Student: The target is the BH0679 protein from Halalkalibacterium halodurans.

Its sequence is: MGVTYQVEMNAAIETVFRYVSEEDLMREWQCGFMENIYFHKLEGMKRKGATFVQRIHNGRKVEEYAGEIIAFHRPSFYGVRLESDYLTMEIFYRLIETEAGGTIVHFECIPTFNNWYTKAIRPFLHQSLRTMGRKQLEALKACLEQQWQGMPLESRV

The starting minibinder is: NKMRKLIEEAVRLMRELLYLMDRYMAVADKLEEGYDEEDEKELERVERQIWDVLDELHEVVKEIERRIREAQ

The predicted pose of the binder on its target:
Amino acid sequence: MGVTYQVEMNAAIETVFRYVSEEDLMREWQCGFMENIYFHKLEGMKRKGATFVQRIHNGRKVEEYAGEIIAFHRPSFYGVRLESDYLTMEIFYRLIETEAGGTIVHFECIPTFNNWYTKAIRPFLHQSLRTMGRKQLEALKACLEQQWQGMPLESRV
Amino acid sequence: NKMRKLIEEAVRLMRELLYLMDRYMAVADKLEEGYDEEDEKELERVERQIWDVLDELHEVVKEIERRIREAQ
Repeated sequence: MGVTYQVEMNAAIETVFRYVSEEDLMREWQCGFMENIYFHKLEGMKRKGATFVQRIHNGRKVEEYAGEIIAFHRPSFYGVRLESDYLTMEIFYRLIETEAGGTIVHFECIPTFNNWYTKAIRPFLHQSLRTMGRKQLEALKACLEQQWQGMPLESRV
Repeated sequence: NKMRKLIEEAVRLMRELLYLMDRYMAVADKLEEGYDEEDEKELERVERQIWDVLDELHEVVKEIERRIREAQ
């Protein structure tokens, strides 16, 4: 059972795609994000199957997730799988360009609970993920809408 | 014995997790009816407690599994 959230952003689809898929830009909006450490130096191009370690500070400690890019279709579809001791998450961003030149972002997070005790507290985990997804997407919207109003040419695709 | 104590501790921690989850869901439901700063702080407090208990339960379960492997 997945967690979904949708929000419209006044930002070009190519810009939104970069901000959800490129770690330097993810750092600008994603709360707690520290870094992705890729096992292969795929400078300039990321693709399905690339693996990494993602480090995130969750307010208590630094968590490390085993990561894999599971979808990469510029400019409209980006997906990753993140795995921890407690759960595996498949996270998808589906982007749709609006007629006004903005972007509708469809966020989806599909958890798999790895232990019998995490399965027993699925309602909590699902609610916690829903809250996290909403807060993260609203932060992305705020970040991009500030930059869109005075956007430098290098931020455009 | 030691295995019995570990199992009893895992059960205690699981019961505590279920209790905390019920508290969390109740506060979350209340927040859906209207934002309240005190409820948001309570939600964060309970969530932290859940993760702390979960981490402890995880370690107890790991130790139980280790002892089972050693007894084989």

None of these binders has been made or tested, so all structures and effects on binding are predictions.

In the first round, what comes of M to R at position 25 of the binder?

Tutor: It is predicted to be strongly deleterious. M25, on helix 1, rests against the target's P123, whereas arginine leaves that ring and only grazes target Q127. Binder M14 also loses contact with target W116 and Y117. A charged group is probably a poor partner for the nonpolar proline. The starting design remains the parent sequence.

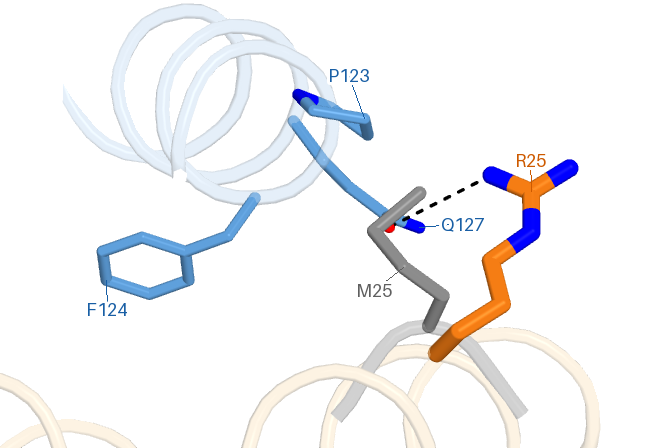
M to R at position 25, with the old side chain in gray, the new one in orange, and target P123, F124 and Q127 in blue. Each close-up shows one of several predicted models, with close polar atoms joined by dashes; the text counts only contacts that most of the models share.

Student: What about M to L at position 25?

Tutor: That ranks higher and becomes the parent sequence. Leucine keeps the contact with target P123 and, in this model, also reaches target Q127. It is nonpolar like methionine but less flexible, which may let it settle more steadily on the proline.

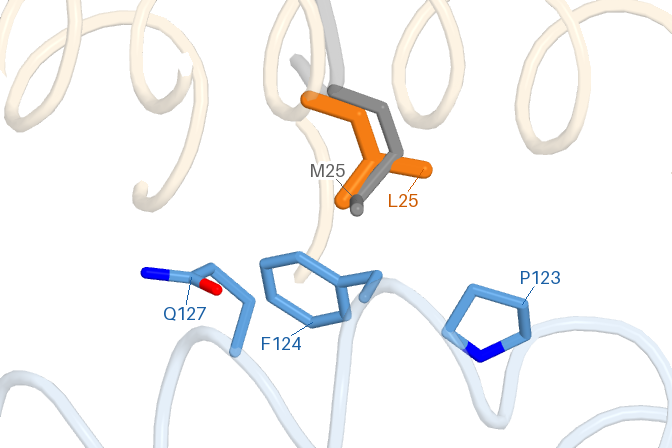
M to L at position 25, with target P123, F124 and Q127.

Student: How does E to H at position 47 fare?

Tutor: The replacement is predicted to be beneficial. On helix 2, E47 lies against target F124 and hydrogen bonds to S128. Histidine preserves both interactions and adds contacts with E154, R156 and V157 at the target's C-terminal end, including a hydrogen bond to the V157 backbone. Its ring probably suits this spot by offering both a flat surface and polar atoms, without a negative charge near E154.

Binder W51 loses contact with target R60, and a backbone hydrogen bond between binder D55 and target Y86 disappears, but the gains seem to outweigh this. The parent sequence now carries L25 and H47.

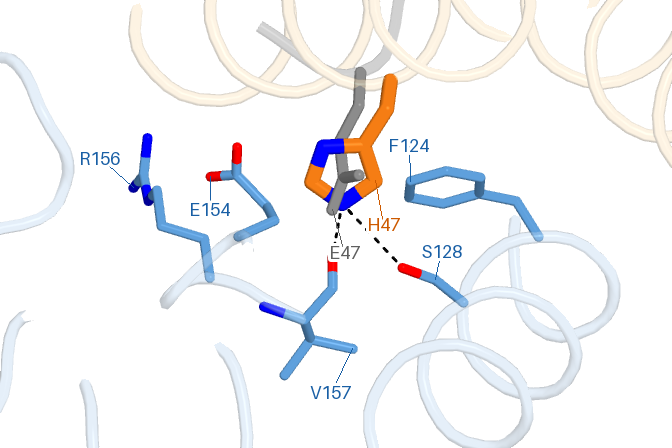
E to H at position 47, with target F124, S128, E154, R156 and V157.

Student: And L to V at position 57?

Tutor: It ranks about level with the parent sequence, so L57 stays. Both side chains touch target Y117 from helix 2, suggesting that a smaller nonpolar group is enough here.

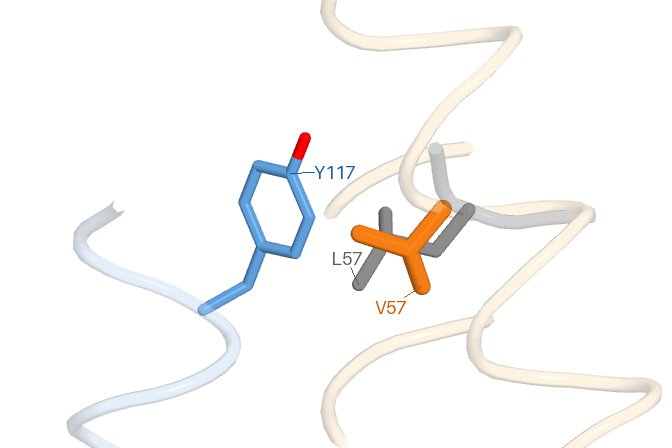
L to V at position 57, with target Y117.

Student: What does L to F at position 18 do?

Tutor: It is predicted to be neutral and is not kept. L18, on helix 1, only brushes target A120 and I121. The larger phenylalanine makes fuller contact with A120, but binder M14 comes away from target Y117, so the gain and loss may cancel.

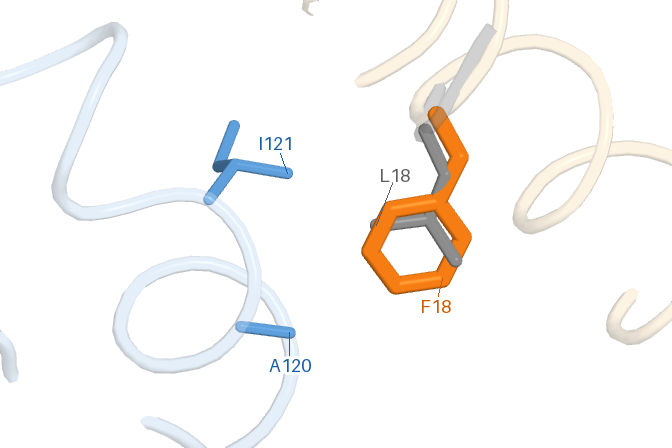
L to F at position 18, with target A120 and I121.

Student: How does the round with Y to V at position 24 turn out?

Tutor: The design ranks far worse, and Y24 is retained. From helix 1, tyrosine spans target F124 and Q127, while valine reaches only F124. The salt bridge from binder E40 to target K135 also goes, although the backbone hydrogen bond between binder D55 and target Y86 returns. The large ring seems necessary to cover this stretch of target helix.

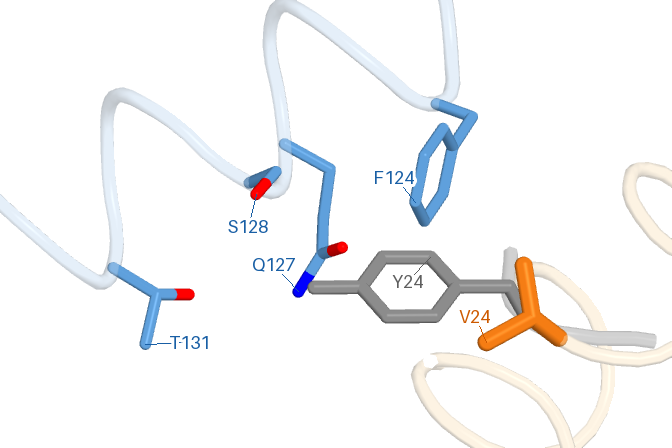
Y to V at position 24, with target F124, Q127, S128 and T131.

Student: What happens with M to Q at position 21?

Tutor: The ranking hardly moves, so M21 stays. This helix 1 methionine sits against target I121, P123 and F124. Glutamine keeps those contacts and adds a hydrogen bond to the F124 backbone. Its similar length, together with that bond, may compensate for bringing a polar group onto a nonpolar patch.

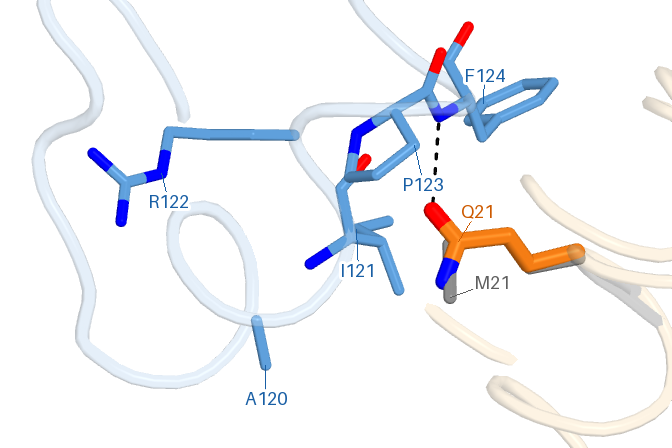
M to Q at position 21, with target A120, I121, R122, P123 and F124.

Student: And E to D at position 44?

Tutor: This one is predicted to be neutral, and the parent sequence is unchanged. Either acid, on helix 2, makes only glancing contact with target K135, so shortening the side chain probably costs little.

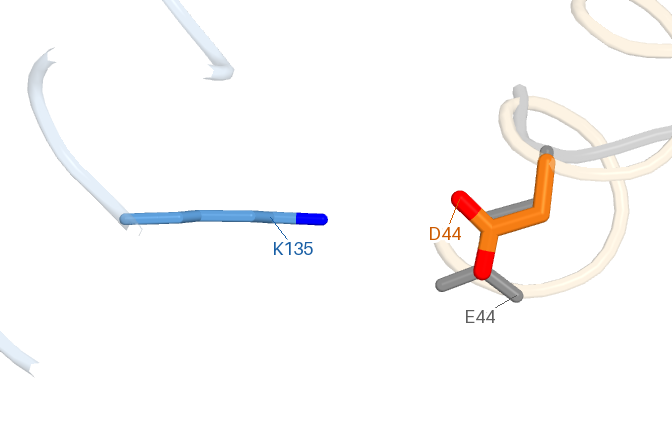
E to D at position 44, with target K135.

Student: Where does E to N at position 32 rank?

Tutor: About even with the parent sequence, which keeps E32. The glutamate on helix 1 just skims target Q127, and asparagine has no lasting contact with the target. Apparently there is little to lose here.

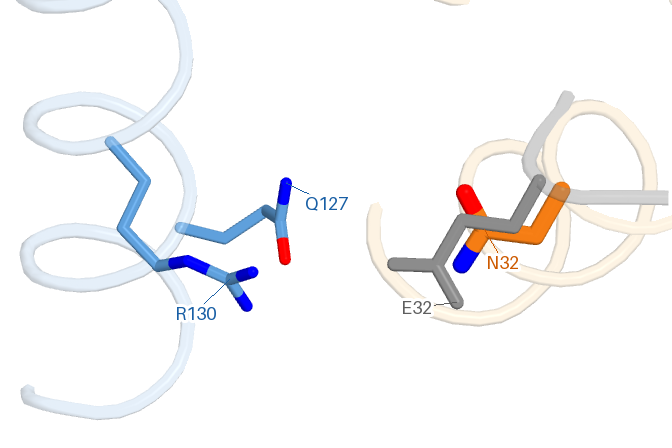
E to N at position 32, with target Q127 and R130.

Student: What is predicted for L to Q at position 25?

Tutor: It ranks much lower and is discarded. Glutamine gives up leucine's contact with target P123 and only brushes Q127, while binder M14 separates from target Y117. This resembles the arginine result and suggests that polarity, even without charge, is unwelcome at this position.

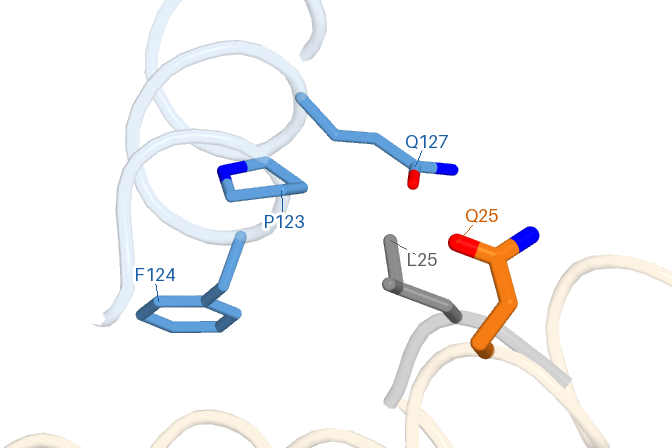
L to Q at position 25, with target P123, F124 and Q127.

Student: How about D to E at position 52?

Tutor: The predicted effect is neutral, so D52 remains. Both acids form a salt bridge from helix 2 to target R60. That long arginine sits in a loop and can presumably adjust to either length.

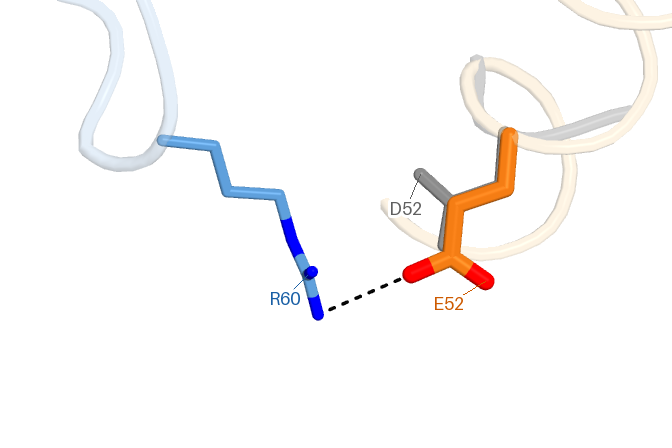
D to E at position 52, with target R60.

Student: What follows from L to I at position 25?

Tutor: It is predicted to be deleterious, though less so than glutamine, and L25 stays. Isoleucine still meets target P123, so the contacts alone do not explain the drop. Its branch next to the backbone may fit the helix or the proline surface less comfortably.

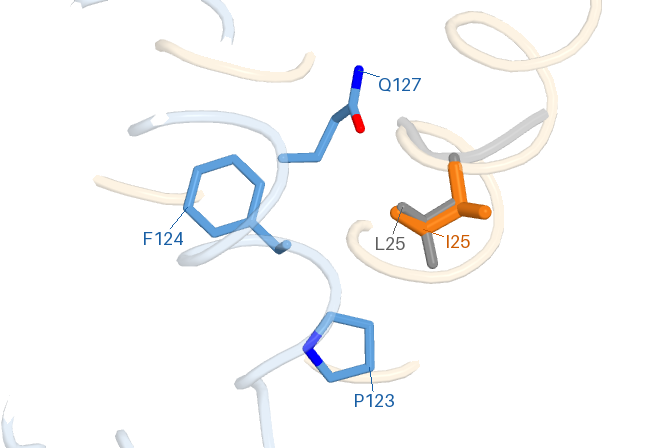
L to I at position 25, with target P123, F124 and Q127.

Student: And the round with L to Q at position 54?

Tutor: That design ranks far lower and is dropped. L54, on helix 2, nestles among target Y86, Y117, T118 and I121. Glutamine still touches the tyrosines and hydrogen bonds to T118, but loses I121. Hydrogen bonds from binder H47 to target S128 and from binder H58 to target D85 also vanish, although binder R48 gains contact with target R60. The new hydrogen bond probably cannot repay the cost of placing an amide in this largely nonpolar site.

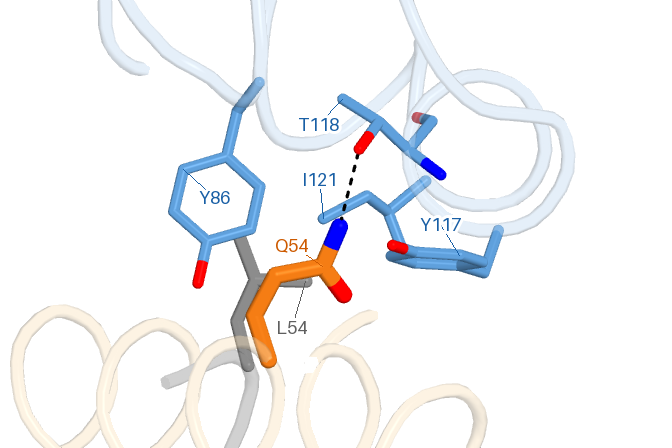
L to Q at position 54, with target Y86, Y117, T118 and I121.

Student: What does E to R at position 32 bring?

Tutor: No real change in rank, and it is not carried forward. Arginine turns a faint contact with target Q127 into a hydrogen bond. Such a bond at the edge of the interface probably competes with water and adds little.

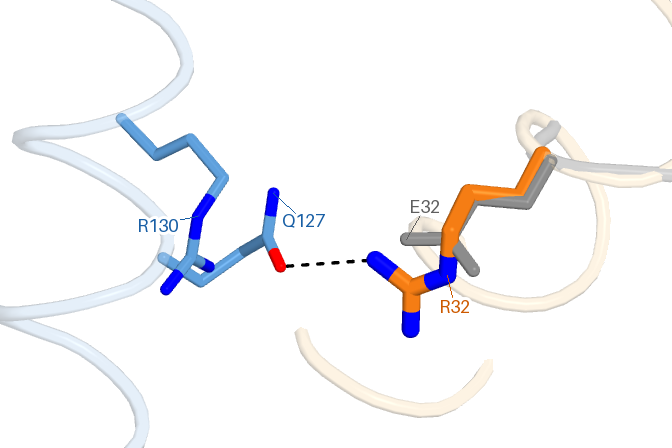
E to R at position 32, with target Q127 and R130.

Student: How does M to E at position 21 compare?

Tutor: It is predicted to be neutral, leaving M21 in place. Like glutamine, glutamate maintains the contacts with target I121, P123 and F124 and hydrogen bonds to the F124 backbone. Reach may matter more than polarity here.

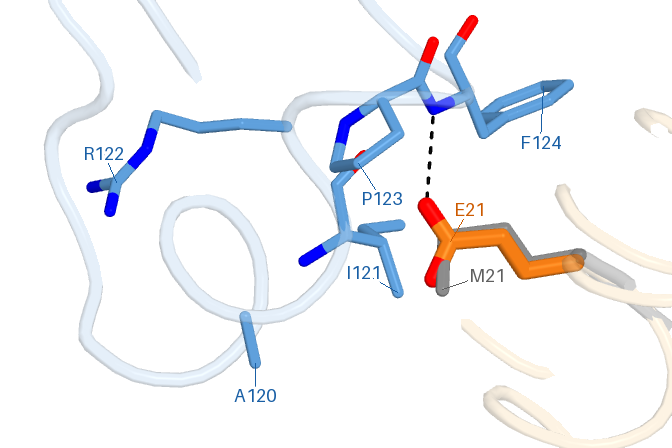
M to E at position 21, with target A120, I121, R122, P123 and F124.

Student: What about H to Y at position 58?

Tutor: The replacement is predicted to be highly deleterious, so H58 stays. From helix 2, histidine lies against target D85, Y86 and Y117 and hydrogen bonds to D85 and Y117. Tyrosine retains only packing against Y117. Binder M14 also loses target W116 and Y117, and binder M21 loses target P123. New salt bridges from binder E32 and E44 to target R130 and K135, respectively, do not compensate. The larger ring likely cannot reproduce histidine's bonding geometry and may shift the binder.

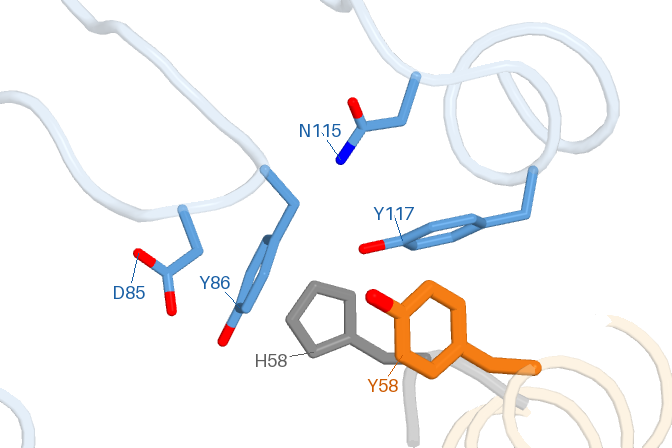
H to Y at position 58, with target D85, Y86, N115 and Y117.

Student: And L to M at position 57?

Tutor: It ranks much the same as the parent sequence and is not adopted. Methionine keeps target Y117 and extends to W116, but binder L54 loses its packing against target Y86, as does binder H58 against target Y117. These changes may offset each other.

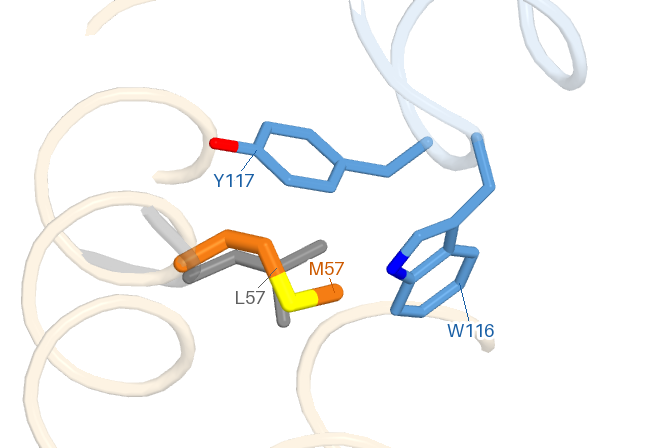
L to M at position 57, with target W116 and Y117.

Student: Which design ranks best overall?

Tutor: The one combining M to L at position 25 with E to H at position 47. It ranks higher than the starting design, and its interface is predicted with confidence.

Its sequence is: NKMRKLIEEAVRLMRELLYLMDRYLAVADKLEEGYDEEDEKELERVHRQIWDVLDELHEVVKEIERRIREAQ

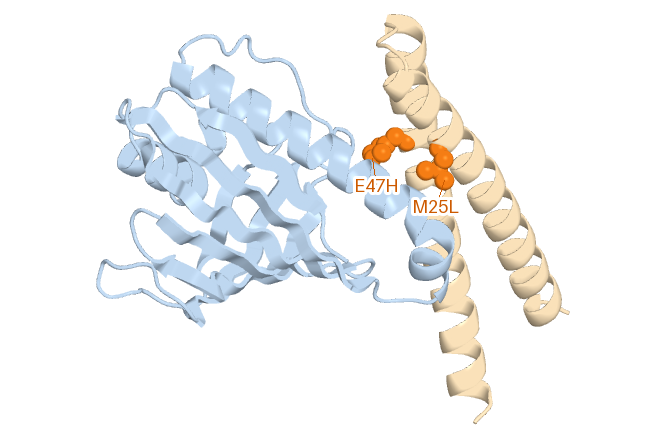
The final complex, with the target in pale blue, the binder in pale orange, and the changed side chains L25 and H47 as orange spheres.

Student: So what does this target want from a binder?

Tutor: The predictions favor nonpolar and aromatic side chains over the target's helical surface from W116 to Q127. That means leucine at binder position 54 among target Y86, Y117 and I121, tyrosine at 24 across target F124 and Q127, and leucine at 25 on target P123. They also favor histidines that combine packing with hydrogen bonds, at 47 toward target S128 and the C-terminal end, and at 58 toward target D85 and Y117. Binder M14, A28, E40, I50, W51, D55 and V61 make contacts too, but no round varies them.

There is more freedom elsewhere in the binder. Position 21 accepts polar side chains of about methionine's length, 18 and 57 accept the other nonpolar residues tried, 44 and 52 take either acid, and 32 tolerates either charge or none.

The predictions disfavor polar residues at 25 or 54, isoleucine at 25, a small side chain such as valine at 24, and tyrosine at 58. They favor preserving these close fits over adding an isolated hydrogen bond or salt bridge.